# Designing a minibinder against a Sphingomonas SspB family protein

The binder covered a set of strands and their flanking loops on the target, an SspB family protein from Sphingomonas. This surface offered exposed backbone groups and aromatic side chains, with charged residues around the rim.

Target sequence: MTEGTPDSLIPYDEIVQDALRAVVGRVLGQVETDGLPGNHHFYITFKTQAQDVNIPQHLIERYPDEMTIVIQNRYWDLHVSPSGFEVGLSFNQVGSKLSIPFAAITAFHDPAVDFALHFSAQVEDQQPEEIAEAENDPVVRPVEDGSNVVSVDFTRKK

Starting binder, 87 residues: SDLRGMSPRELLELLDERFREIRRIVRRGERPSDDLKQDFYNIYTQLRVYLRRRYGYDVPFLKYVFRNEDGEEEYREFRREVIARIQ

Computed backbone of the complex, before any changes:
């Protein structure tokens, strides 16, 4: 019975992730009020099909998983709320309005000062069903009970 | 162009083209447009997503692409790591 660190009943990872997303919100809120200071500019990566993301359909079709936007010289109508932000950006000379919840952000970079945050995206229903029955079928399902973490592992192939 | 159907080699070739364009602009002492930066990083993002999903490998962010120094070396190292994964 070699046991490492016990599982925590306090969800520290989630709490830290929420706090770090609040940092992005604070920074963007300052930019909404005062504009970009100095040479600061942001590269923001987000899950395009996450809940409450609202962007033009052609961007979702082009970037079906994640997309990166730049906030620097050509943005407009930046509006920040507790849950996310809206911004106008140009892609290929075509203006688009984007609405992005902070929960959908997977990365925030400010290269001017080498500052970066990385996040786990929230749970997304868009998981590819990669586990089509490519293996032989006889993986015996373990007897599960609600008290155990017994699940069909996507990598359990034989 | 349409990134949805591109292979990792095609994405890397496209990224190389955008990188060279960015480097030419930077060497002239000019700044790339936001469109070019977004296009570069979106191609990079598609390649990163592919490598993460297919190989469990998450490439580092390219932070020096727009600087006179270190951008060439950073991209060369990134390119080497990608090639090693996709053979």

The structures and binding effects described here came from computation, not from measurement.

At the start, the binder's second helix lay along target residues D65 to R74. Its N-terminal loop met target E61 to P64, and the loop after helix 2 reached target Y43 and H109. Each design was made from the best design so far and compared with it.

## Helix 2 and the target strands

The modeled complex suggested that Q38T with R48N loosened binding relative to the starting design. Binder Q38 had rested against target I69, V70 and F91 and hydrogen-bonded to the backbone of V70 and S90, while binder R48 had formed a salt bridge with target E66. The variant could not be placed reliably. Threonine may be too short for those bonds, and asparagine lacks the charge, so either edit could have been responsible.

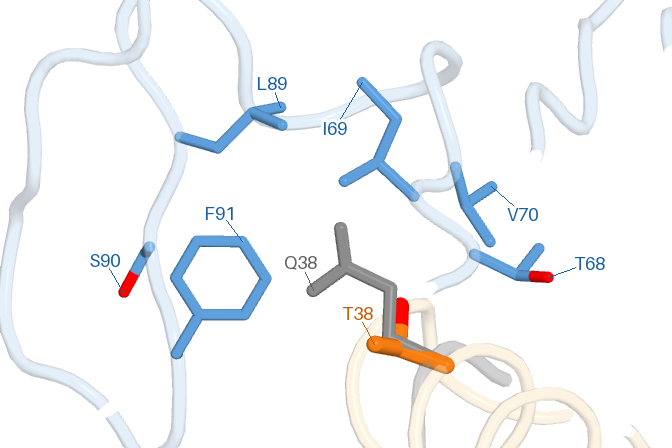
Q38T near target I69, V70, S90 and F91, with the old side chain gray, the new one orange and target residues blue. Dashes in these pictures mark polar contacts in a single prediction; the discussion ignores those that don't recur across predictions.

The Q38F and R52Y design was predicted to bind far worse than the start, and its position on the target was uncertain. Phenylalanine cannot make glutamine's side-chain hydrogen bonds. Tyrosine at binder position 52 removed a positive charge near target K47, but that charge had also paired with target E66. Both replacements of Q38 fit a need for glutamine, although neither was tested alone.

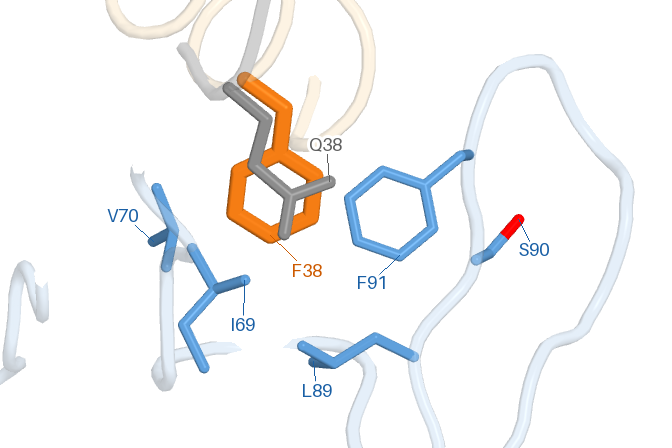
Q38F laid onto the earlier pose, beside target I69, V70, S90 and F91.

Y41H in the binder likely made it a far poorer partner. Y41, in helix 2, had lain against target Y43 and T68, and no dependable pose emerged with histidine. The smaller, more polar ring may have suited that patch badly.

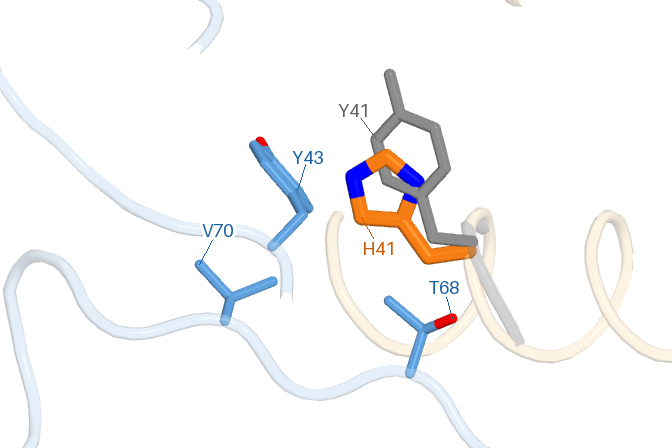
Y41H laid onto the earlier pose, with target Y43, T68 and V70.

With Y41A and F61Q, predicted binding was diminished. Binder A41 still touched target Y43 and T68, while loop position 61 traded packing against target H109 for a hydrogen bond to H118. The binder shifted, and its Q38 lost contact with target I69. Alanine buries much less surface than tyrosine, a plausible cost, though two aromatic rings were removed at once.

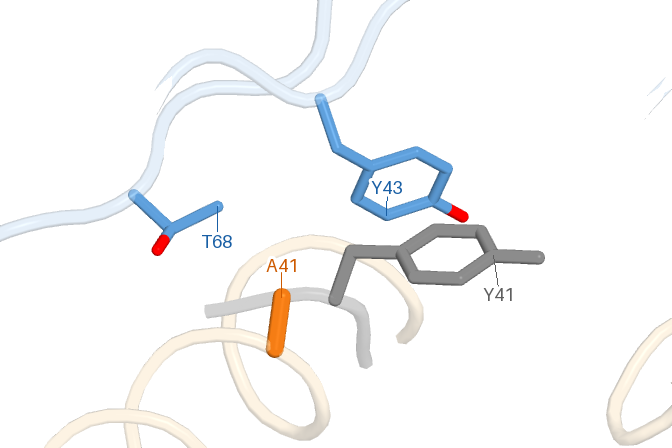
Y41A beside target Y43 and T68.

Modeling suggested that T45S greatly loosened binding. Binder T45, midway along the helix, had hydrogen-bonded to target T68 and leaned on E66. Serine kept the hydroxyl yet gave no trustworthy pose. Threonine's methyl group probably supplied packing or held the hydroxyl in position.

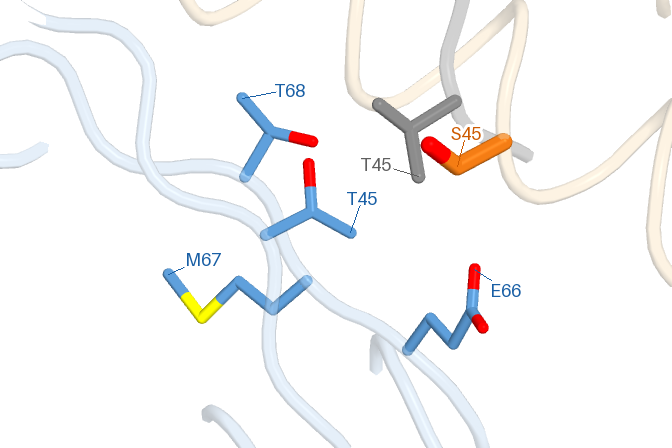
Binder edit T45S among target T45, E66, M67 and T68.

## The flanking loops

The R4Q and R52V design was judged a worse binder in prediction, so the starting design remained the best so far. Binder R4, in the N-terminal loop, had stretched across target E61, R62 and P64 and hydrogen-bonded to the E61 backbone. Valine at binder position 52 could not replace the salt bridge to target E66. With no reliable pose, the cost could not be traced to either edit.

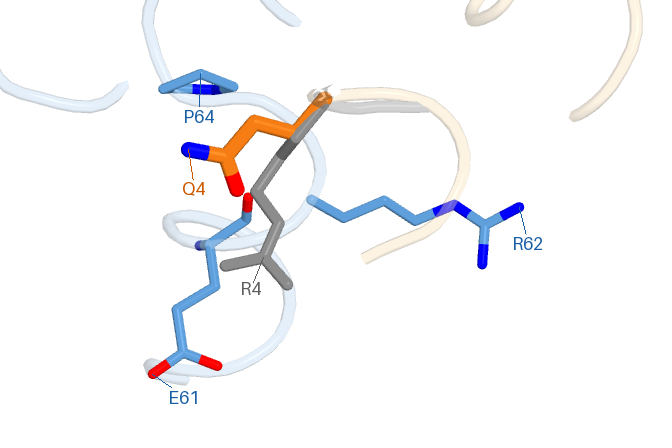
R4Q laid onto the earlier pose, near target E61, R62 and P64.

L3F with K63M likely gave a better binder, and both edits were carried forward. Binder L3 had touched target Y63, and F3 reached R62 as well. In the loop after helix 2, binder K63 had only grazed target D114, whereas M63 settled against P111 and D114. Binder N42 also gained contact with target M67. Broader nonpolar packing at either end of the interface could explain the gain.

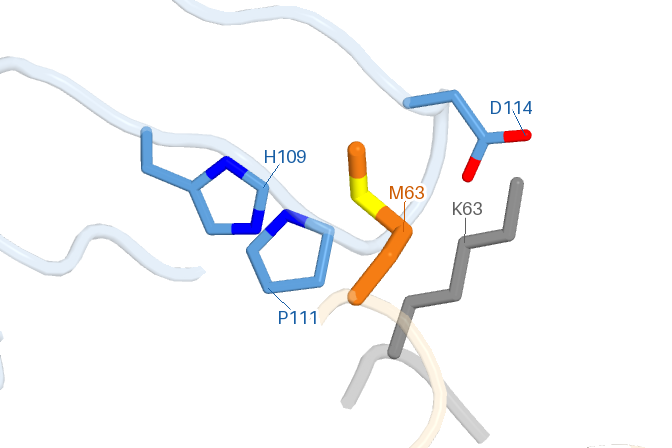
K63M near target H109, P111 and D114.

For M63Y with R67K, computed binding fell below that of the new best design. The tyrosine touched target D114 but no longer P111. Binder K67 kept arginine's salt bridge to target D114 and added a hydrogen bond to the P111 backbone, and the binder shifted so that its F61 met P111. These additions evidently did not compensate, perhaps because a rigid ring fitted less well than flexible methionine.

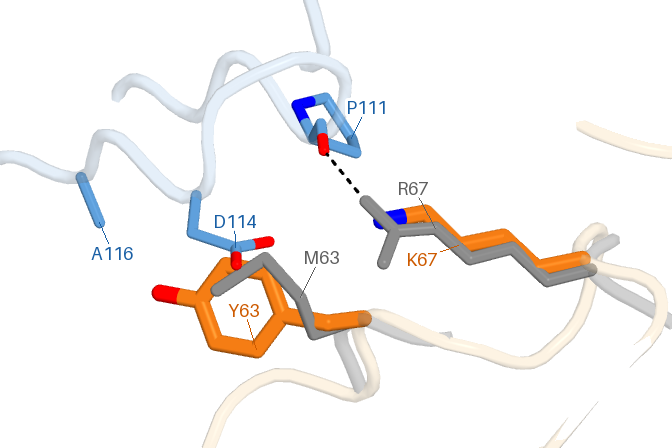
M63Y and R67K with target P111, D114 and A116, the old binder laid onto the new pose.

## Helix 2 and the loop that follows it

The models suggested that D35E with T45I weakened binding severely. Binder D35 had formed a salt bridge with target R74, and glutamate kept the charge on a longer arm. Isoleucine kept threonine's branching but lacked the hydroxyl that had bonded to target T68. The variant had no convincing placement. Taken with T45S, this hinted that binder position 45 needed both hydroxyl and methyl, though D35E may have contributed.

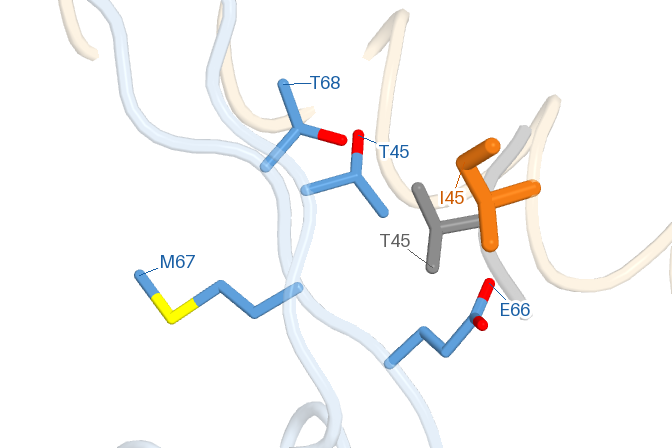
Binder edit T45I among target T45, E66, M67 and T68.

The R54M and R67A design was predicted to bind worse than the best design so far. Binder R54, in helix 2, had only brushed target E130 and A134, while loop residue R67 had paired with target D114. Neither replacement held a lasting contact. The pose moved, bringing binder R4 onto target P64 and binder Y64 onto target D114, but parting binder F61 from target Y43. The lost salt bridge was a plausible cause.

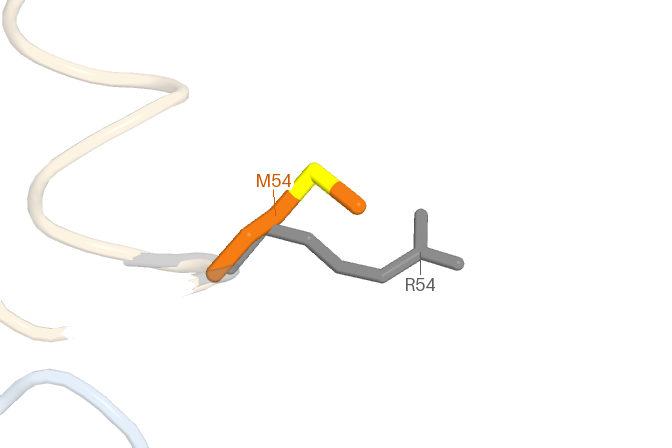
R54M, with the old binder laid onto the new pose and no target residue close enough to draw.

Y55I with F61Y likely produced a poorer binder. Binder Y55, late in helix 2, had made no consistent contact, and I55 merely skimmed target V140. Binder F61 had touched both target Y43 and H109, but Y61 kept only H109 in a shifted pose. The added hydroxyl may have been awkward there, or Y55I may have disturbed the binder's own packing.

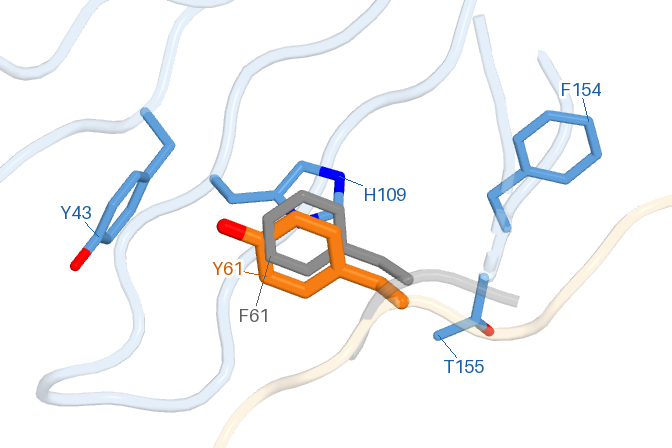
F61Y with target Y43, H109, F154 and T155.

With D39Y and R85Y, predicted binding was enhanced, and this became the best design so far. Binder D39, in helix 2, had formed a salt bridge with target R62, which Y39 hardly reached. Binder position 85, in helix 3, had no stable contact before or after. The contacts did not explain the gain.

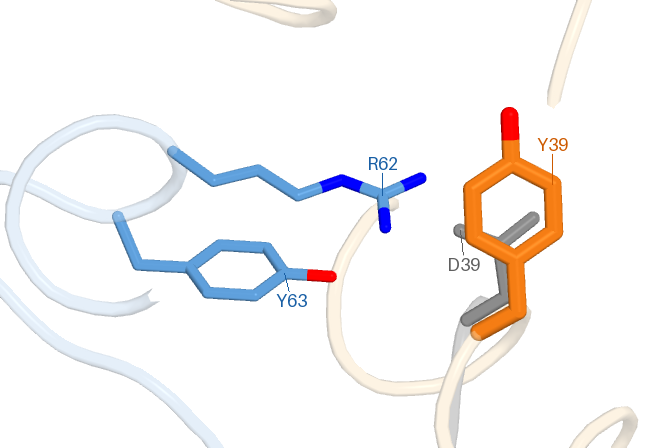
D39Y beside target R62 and Y63.

The modeled complex suggested that R48K with M63Y loosened binding sharply. Binder K48 scarcely reached target E66, where the longer arginine had made a salt bridge. The new tyrosine lay against target H109 instead of P111 and D114. Binder F3 also lost target R62, and binder Y41 lost target T68. Both designs containing M63Y thus lost methionine's packing against P111, and the broken salt bridge may have added to the cost here.

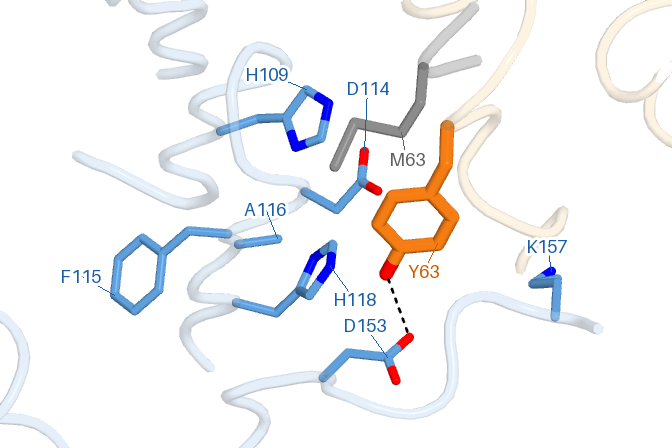
M63Y with target residues including H109, D114, F115 and H118.

The Y55F and V59D design was computed to bind far worse. Neither binder position held steady contact with the target, before or after. Even so, the pose shifted, breaking the salt bridge from binder R48 to target E66 and a hydrogen bond from binder R67 to the target P111 backbone. The effect was presumably indirect, as a charge in place of valine could have rearranged the loop.

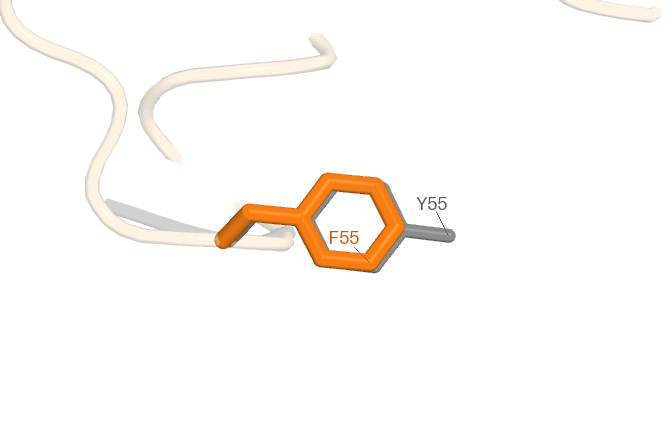
Y55F, with the old binder laid onto the new pose and no target residue within drawing range.

## Aromatic residues at the rim

F3L in the binder likely left it on par with the best design so far, and F3 was retained. Leucine gave up the ring's contacts with target R62 and Y63, while binder R4 gained packing against target P64. This reversal suggested that K63M had supplied much of the earlier gain, although the binder had since changed elsewhere.

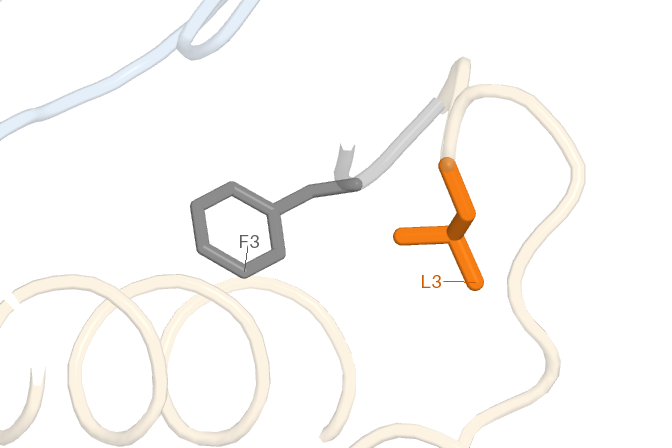
F3L, with the old binder laid onto the new pose and no target residue near enough to show.

With F66T, predicted binding was enhanced, and the edit was kept. Binder F66, in the loop after helix 2, had rested on target Y43, whereas T66 made no persistent contact. Binder D34 and K37 both gained packing against target V70. Removing the bulky ring may have let the early part of helix 2 sit closer.

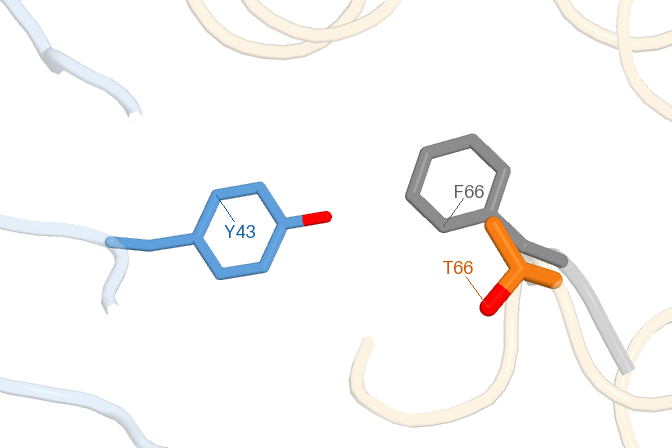
F66T beside target Y43.

## The whole interface

The best design overall carried L3F, D39Y, K63M, F66T and R85Y. It was predicted to bind far better than the start, with a confidently modeled interface.

Final sequence: SDFRGMSPRELLELLDERFREIRRIVRRGERPSDDLKQYFYNIYTQLRVYLRRRYGYDVPFLMYVTRNEDGEEEYREFRREVIAYIQ

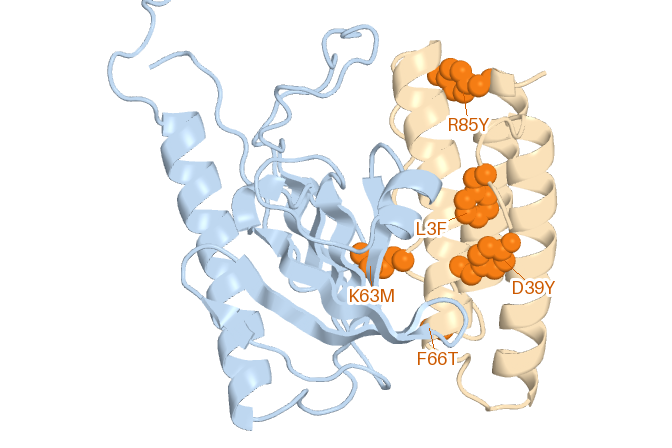
The final complex, with the target pale blue, the binder pale orange and side chains that differ from the start as orange spheres.

The predictions favored a helix whose polar side chains met the target's exposed backbone. Binder Q38 bonded to target V70 and S90, and binder D34, N42 and Q46, which were never edited, made further backbone bonds. The clearest preferences, from single edits, were for tyrosine at binder position 41, against target Y43 and T68, and threonine at binder position 45, bonded to target T68. Arginines at binder positions 48 and 52, facing target E66, and at 67, facing target D114, also appeared favored, though only paired edits tested them.

At the rim, the models preferred binder F61 against target Y43 and H109, a flexible nonpolar methionine at binder position 63, and threonine over phenylalanine at 66. Position 3 accepted leucine or phenylalanine, and tyrosines at 39 and 85 helped as a pair for unclear reasons. The predictions argued against shrinking binder Y41, replacing Q38 or T45, or giving up the salt bridges to target E66. More tentatively, they disfavored tyrosine at binder position 63 and a negative charge at 59.